The target is a DNA-binding transcriptional regulator of the ArsR family.

Target sequence: MNAHTPHEHSTNSEKVFNSMPDSKTIEGVSDALSHLGDPTRLKIFWLLCHCEECVINIASLMEMSSPAISHHLRILKNSNLIESKRIGKEMFYKAADTDIVNFLHKAIEEIAKINCPD

Starting minibinder sequence: PGYTFEDLFNAFMQVMAADDIEEARELLEEFEEIKRDLEERGIGEEGEEEILFYFLVLGEVRPEFRPPDMSAEEHEAAFREFMRRQ

A model of the two together, with the target as the first chain:
Amino acid sequence: MNAHTPHEHSTNSEKVFNSMPDSKTIEGVSDALSHLGDPTRLKIFWLLCHCEECVINIASLMEMSSPAISHHLRILKNSNLIESKRIGKEMFYKAADTDIVNFLHKAIEEIAKINCPD
Amino acid sequence: PGYTFEDLFNAFMQVMAADDIEEARELLEEFEEIKRDLEERGIGEEGEEEILFYFLVLGEVRPEFRPPDMSAEEHEAAFREFMRRQ
Repeated sequence: MNAHTPHEHSTNSEKVFNSMPDSKTIEGVSDALSHLGDPTRLKIFWLLCHCEECVINIASLMEMSSPAISHHLRILKNSNLIESKRIGKEMFYKAADTDIVNFLHKAIEEIAKINCPD
Repeated sequence: PGYTFEDLFNAFMQVMAADDIEEARELLEEFEEIKRDLEERGIGEEGEEEILFYFLVLGEVRPEFRPPDMSAEEHEAAFREFMRRQ
């Protein structure tokens, strides 16, 4: 049966709610977004939207140890937000070339403008 | 030849990239050899803590690598403490 709201406001909220992605999909989206809710991981993701880097250089820039950075990169990679490639003996990382990553990068910058106006 | 911390990091990355547990165990043996060499040459408290952190990250990824004398709760607490210090 269709959802029914107790207040009638000339809105289509019942139709909109009935078109919601299923709970498994919602949980997947929530999980992906939660990984960027860590300030450290957000900084790493933002950096990798603008350049390709190896663990040692990211660790130096973030003033963190290589194992800590490797942990964060694994989380981002498992979430399909970044990708890696081997060049010679080094592993390089960059933001994944996907529509969702481009939207997330743009959203992060727009949210930054709201919270830190010039 | 004497190993460096760069050698340790590279071995760590190979263990992290391994596809299955048998490959990871073989690569872990190389990581542990480098660790022993560094420890024999005197690496100080910071070096010992860095090596421990590498092991904690490995044990977070593959619980089979956790020390047998450390419970899952003890490992997770140590891992979270090291991450917090970052």

All structures and binding outcomes here are computed predictions, not measurements.

## Step 1

Introduced into the starting binder, F53->L + Y54->F is a predicted setback for binding. Both helix 3 residues originally rest on target P67, with binder F53 also reaching target A68. The variant has no reliable pose. Aromatic rings suit proline, so losing one may hurt, but so may losing the tyrosine hydroxyl. The start remains the incumbent.

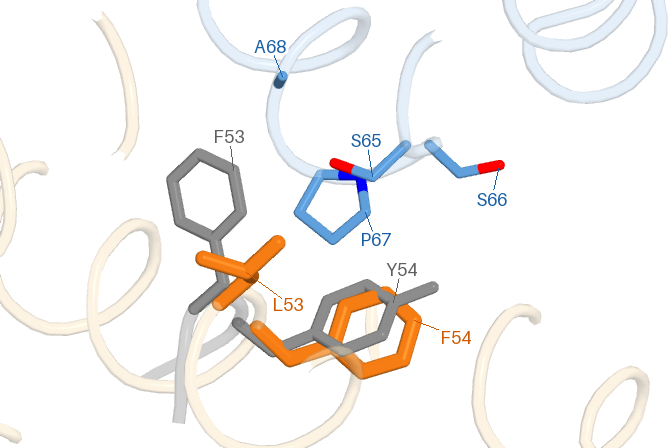
F53->L + Y54->F near target P67 and A68, with old side chains gray, new ones orange and target residues blue. The close-ups each come from a single predicted structure, whose polar contacts are dashed; only those that persist from model to model count as bonds in the text.

## Step 2

With Y54->I + F79->R, the binder is predicted to bind much less readily. The swaps remove the rings that meet target P67 from helix 3 and target H71 from helix 4. No dependable placement emerges, and neither swap can be blamed alone.

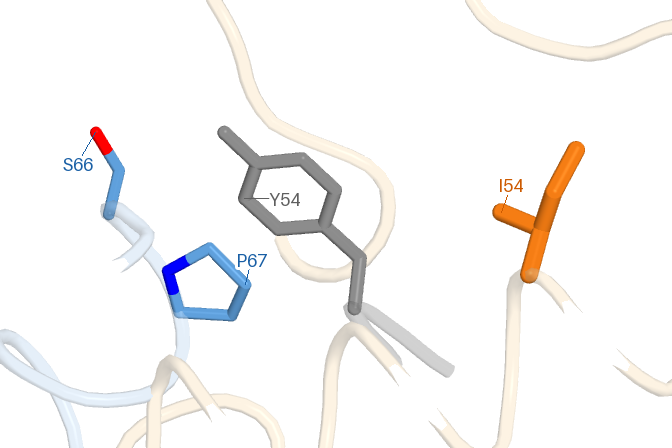
Y54->I near target S66 and P67, with the variant laid onto the earlier design's pose.

## Step 3

The thing to know about M16->V is that it weakens the modelled interaction. Binder M16, in helix 1, only grazes target R74, and the variant's placement is uncertain, so contacts do not explain the loss. The incumbent stays.

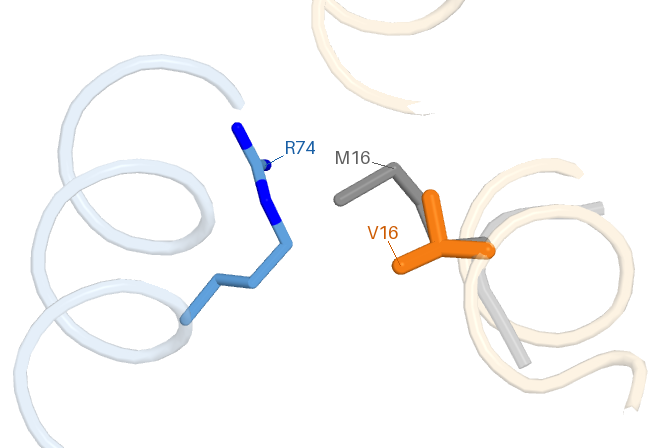
M16->V beside target R74.

## Step 4

For F9->D + M13->Q, the predicted consequence for complex formation is a large gain. In helix 1, binder F9 lies against target V55, I56 and S66, whereas the aspartate hydrogen-bonds to S66. The glutamine keeps methionine's contact with target V55, adds target M91, and hydrogen-bonds to target S66 and S70.

The pose shifts, bringing binder F12 onto target P67 and binder Q14 into a hydrogen bond with target R86. Polar side chains plausibly satisfy the serine hydroxyls better than hydrophobic ones, though the credit belongs to the pair. This variant becomes the incumbent.

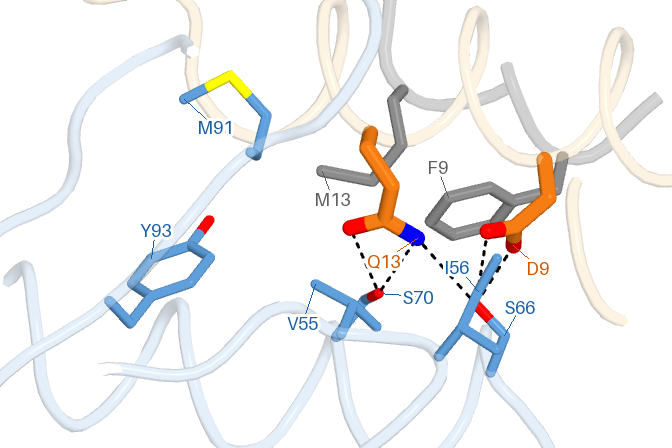
F9->D + M13->Q among target V55, I56, S66, S70 and M91.

## Step 5

In the new incumbent, F12->E + Y54->F is a major setback for predicted binding. Binder F12 covers target P67 and S70, and binder Y54 also meets that proline. The variant cannot be placed with confidence. Burying a charge against proline may be costly, but the lost hydroxyl could contribute too. Neither swap is kept.

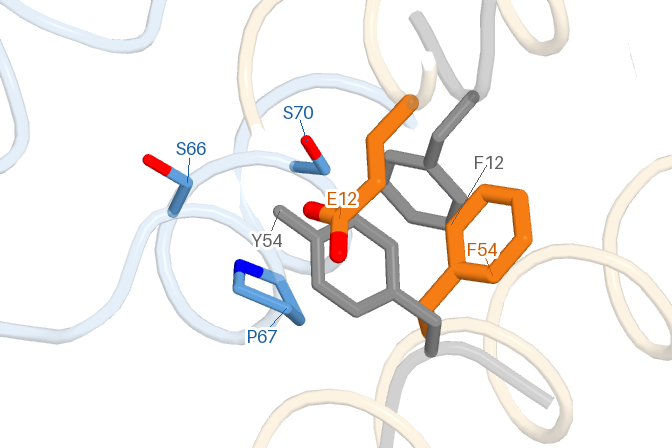
F12->E + Y54->F near target S66, P67 and S70.

## Step 6

Carrying Q86->I, the binder is expected to engage the target less readily. Its terminal glutamine touches target M64 and A68 and hydrogen-bonds to the side chain and backbone of target S65. Isoleucine retains only the M64 contact, and binder M83 leaves target H72. The likely cost is a side chain unable to hydrogen-bond, and glutamine stays.

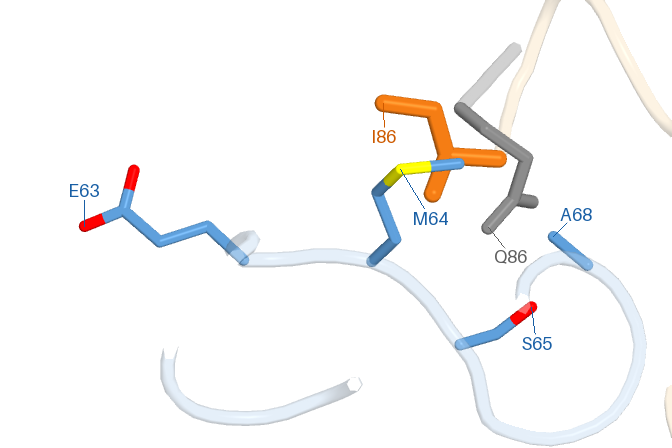
Q86->I beside target M64, S65 and A68.

## Step 7

What M16->V does in the current incumbent is strengthen the predicted interaction. Here binder M16 rests on target S70, while its backbone hydrogen-bonds to target R74. Valine keeps both contacts and also nestles against R74. The same swap hurts in step 3, which suggests that the short, branched side chain fits only in the shifted pose that comes with binder D9 and Q13. The swap joins the incumbent.

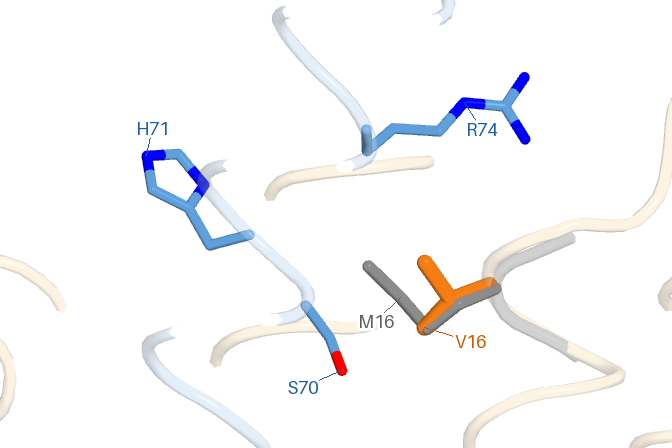
M16->V near target S70, H71 and R74.

## Step 8

The computed effect of E6->N + Q13->M on complex formation is a large loss. Asparagine removes a negative charge near target E90 and only brushes target I56. Methionine holds target V55 but gives up target M91 and the hydrogen bonds to target S66 and S70. Binder D7 and N10 also let go of target K89. This fits a need for glutamine's polar tip, without isolating it. The incumbent stands.

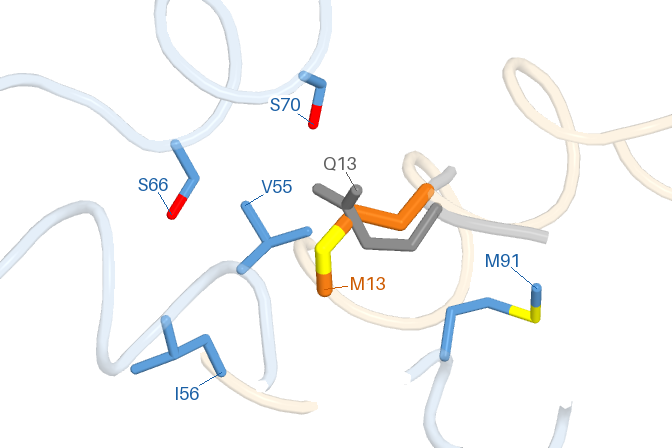
Q13->M among target V55, S66, S70 and M91.

## Step 9

Introduced into helix 1, F12->I is a severe predicted setback. Phenylalanine spans target P67 and S70, while isoleucine finds no lasting partner. Other contacts rearrange: binder E50 reaches target P67, for example, but binder D9 loses its hydrogen bond to target S66 and binder V16 leaves target S70. Hydrophobicity alone seems insufficient, and the ring's reach and flat face probably matter. Phenylalanine stays.

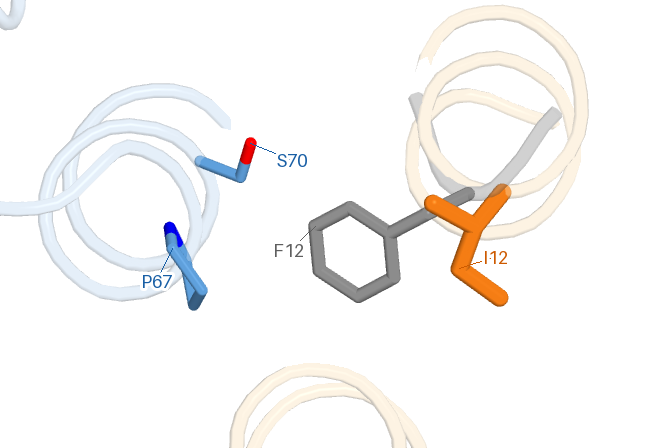
F12->I beside target P67 and S70.

## Step 10

With N10->Y, the binder is predicted to bind about as before. This helix 1 asparagine leans on target K89. Tyrosine keeps that contact and hydrogen-bonds to target E90, while binder Q86 slips off target M64. The new bond brings no clear net benefit, and the incumbent is unchanged.

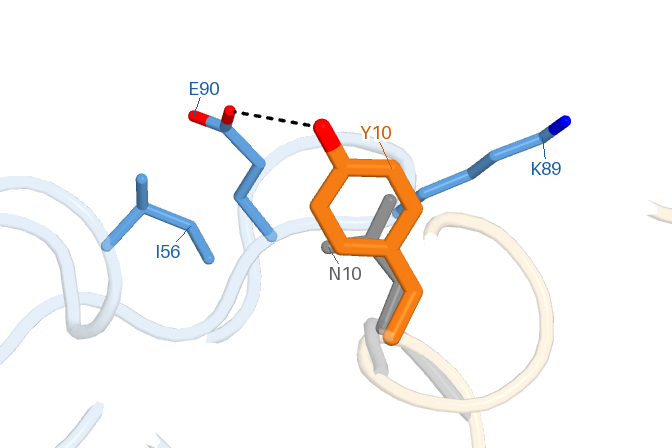
N10->Y near target I56, K89 and E90.

## Step 11

The point about E60->T is that it leaves the modelled interaction essentially alone. Both glutamate and threonine merely skim target H71 from helix 3, so there is probably little to gain or lose. The swap is not carried forward.

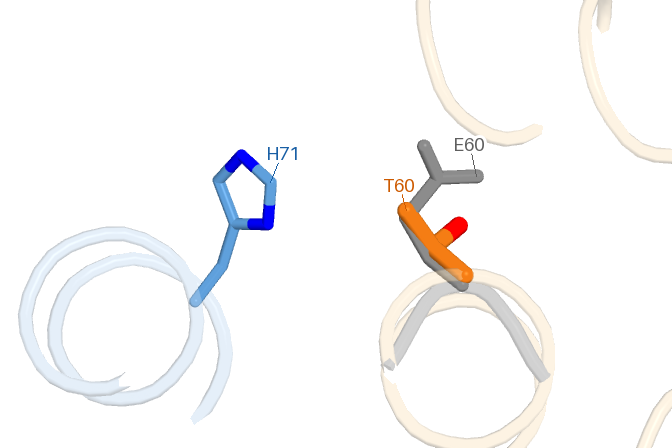
E60->T beside target H71.

## Step 12

For D19->Q + F79->N, the expected result for complex formation is a large loss. Binder D19, in the loop after helix 1, forms a salt bridge with target K77, and binder F79 sits against target H71. Neither replacement holds a stable contact. Binder E60 gains a hydrogen bond to target H71, but binder D7 loses its salt bridge to target K89. The missing charge, the missing ring or both may be responsible. Both swaps are dropped.

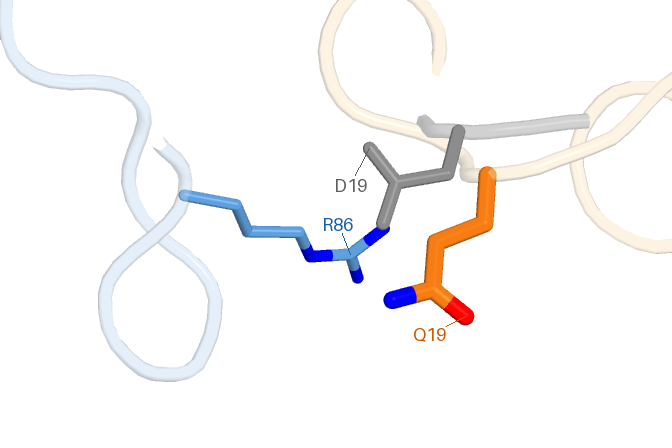
D19->Q with target R86, the old binder laid onto the new pose.

## Step 13

Introduced together, Q14->A + A17->D is a roughly neutral change for predicted binding. Binder Q14 hydrogen-bonds to target R86 and the backbone of target K89, whereas alanine scarcely reaches the surface. At the end of helix 1, binder A17 touches target M91 and bonds through its backbone to target K77.

Aspartate adds hydrogen bonds to target S84 and Y93 and a salt bridge to target K77, which binder D19 in turn loses. Gains and losses may cancel, and the incumbent stays.

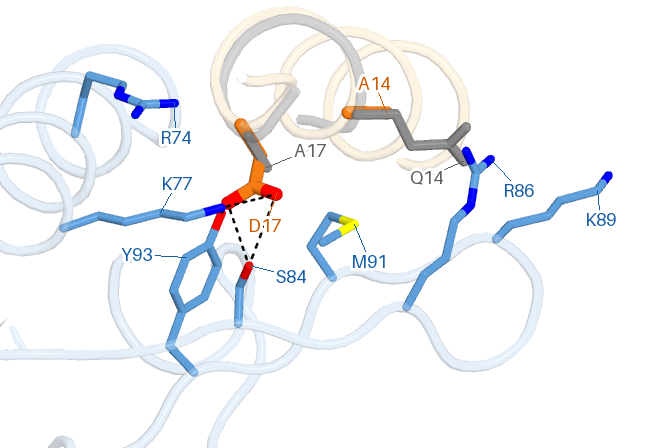
Q14->A + A17->D among target K77, S84, R86, K89, M91 and Y93.

## Step 14

Given A17->Y, the binder is predicted to bind far less readily. Tyrosine lies against target K77, M91 and Y93, but the backbone hydrogen bond to K77 disappears. Binder D9 also parts from target S66, and binder F12 from target P67. Since aspartate is accommodated in step 13, the ring's bulk may be displacing helix 1. Alanine stays.

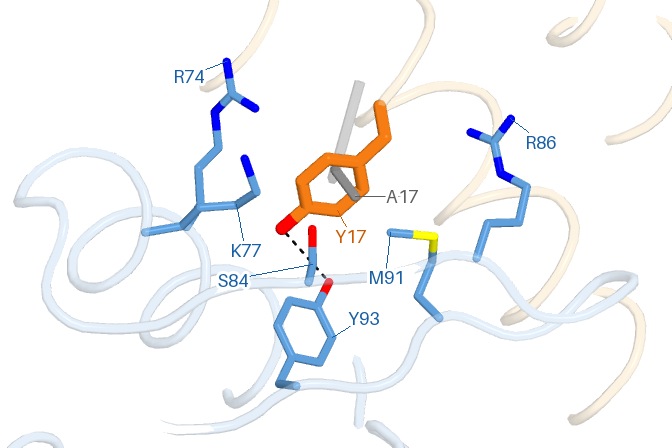
A17->Y near target K77, M91 and Y93.

## Step 15

The thing to note about Q13->W + V57->L is that it sharply weakens the computed interaction. Binder Q13 hydrogen-bonds to target S66 and S70, while binder V57, in helix 3, fits against target P67 and H71. Either larger replacement could crowd the interface, but there is no trustworthy pose to confirm this. Neither is kept.

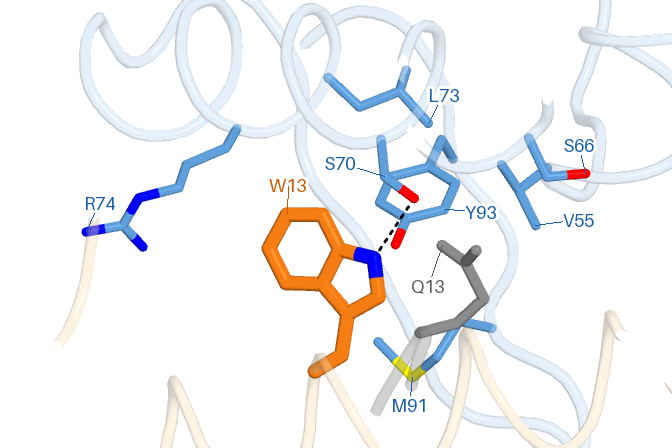
Q13->W among target V55, S66, S70 and M91.

## Step 16

The modelled consequence of D9->Y + Q86->I for complex formation is a large loss. The swaps remove the side chains that hydrogen-bond to target S66 and S65, respectively, and the variant's binding mode is unresolved. Q86->I is already unfavorable in step 6, so the tyrosine's share is unknown. The incumbent holds.

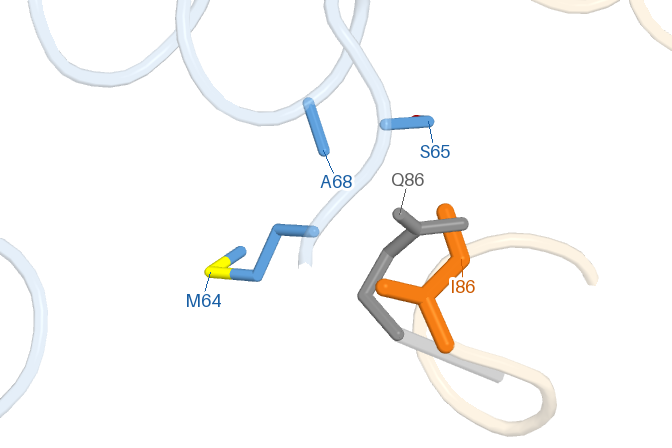
Q86->I near target M64, S65 and A68, with the variant laid onto the earlier design's pose.

## Step 17

Placed early in helix 1, E6->V is about neutral for predicted binding. Valine removes the like-charge pairing with target E90 but makes no persistent contact. Binder F82 takes over from binder F53 at target P67 and A68, and binder D7 loses its salt bridge to target K89. That loss may offset any relief from repulsion. The swap is not kept.

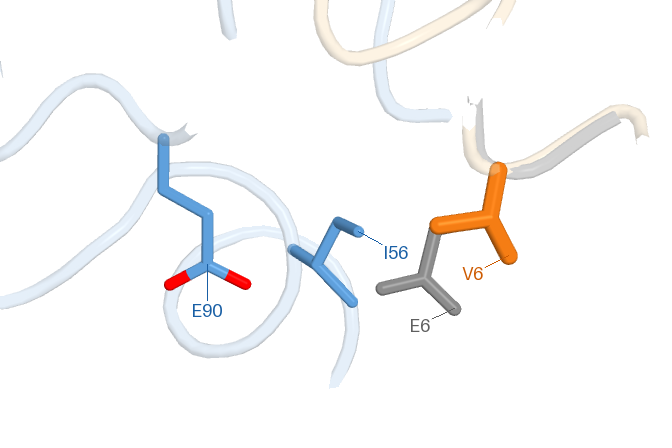
E6->V near target I56 and E90.

## Step 18

With N10->H + A18->W, the binder is expected to bind much less readily. Histidine preserves the contact with target K89. Tryptophan, in the loop, keeps the backbone hydrogen bond to target R74 and adds contact with target R86. However, binder Q14 leaves target M91, binder V16 leaves target S70, and binder D19 loses its salt bridge to target K77. Added bulk may unseat these neighbors, though the swaps cannot be separated. The incumbent stays.

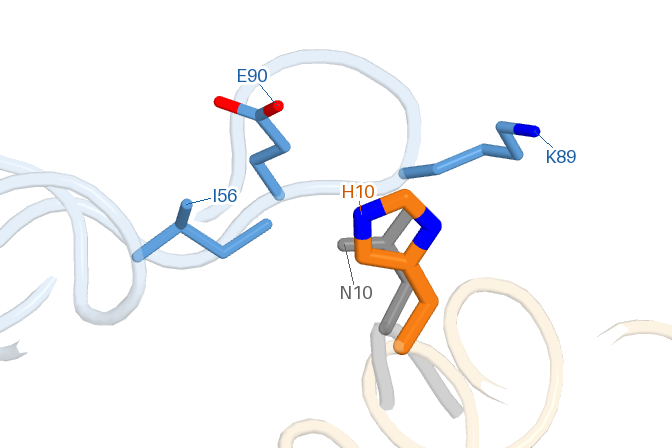
N10->H near target I56, K89 and E90.

## What the target favors

The best design in the series is the step 7 variant, carrying F9->D + M13->Q + M16->V. It is predicted to bind far better than the start, with a confidently modelled interface.

Final sequence: PGYTFEDLDNAFQQVVAADDIEEARELLEEFEEIKRDLEERGIGEEGEEEILFYFLVLGEVRPEFRPPDMSAEEHEAAFREFMRRQ

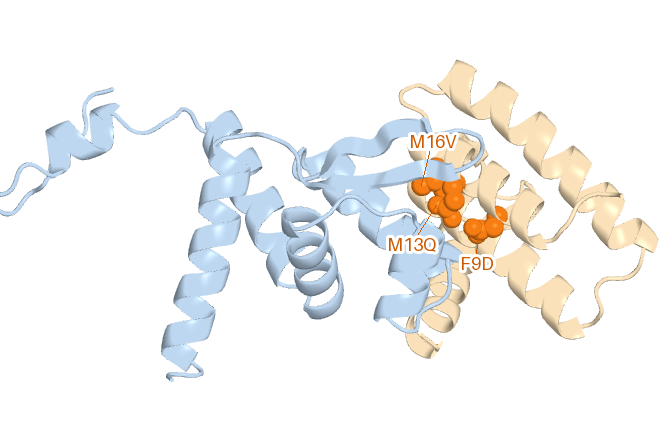
The whole final complex, with the target pale blue, the binder pale orange and side chains that differ from the start as orange spheres.

Along binder helix 1, the predictions favor the polar pair D9 and Q13 facing target S66 and S70, and an aromatic ring at position 12 over target P67. With these in place, compact valine suits position 16, against target S70 and R74. The backbone of binder residues 16 to 18 bonds to target R74 and K77, while acidic binder D7 and D19 pair with target lysines, although each salt bridge is lost in a neutral variant.

Elsewhere, the models favor a hydrogen-bonding glutamine at binder position 86 for target S65. They also support keeping binder F53, Y54, V57 and F79 as a hydrophobic surface over target P67, A68 and H71, though that evidence comes only from paired swaps.

The predictions argue against isoleucine at binder positions 12 and 86, a bulky ring at 17 and, less certainly, large aromatics at 9, 13 and 18. Positions 6, 10 and 60 tolerate the single swaps tried, without clear benefit. Extra local contacts appear to be worth little when they come at the cost of the existing fit along helix 1.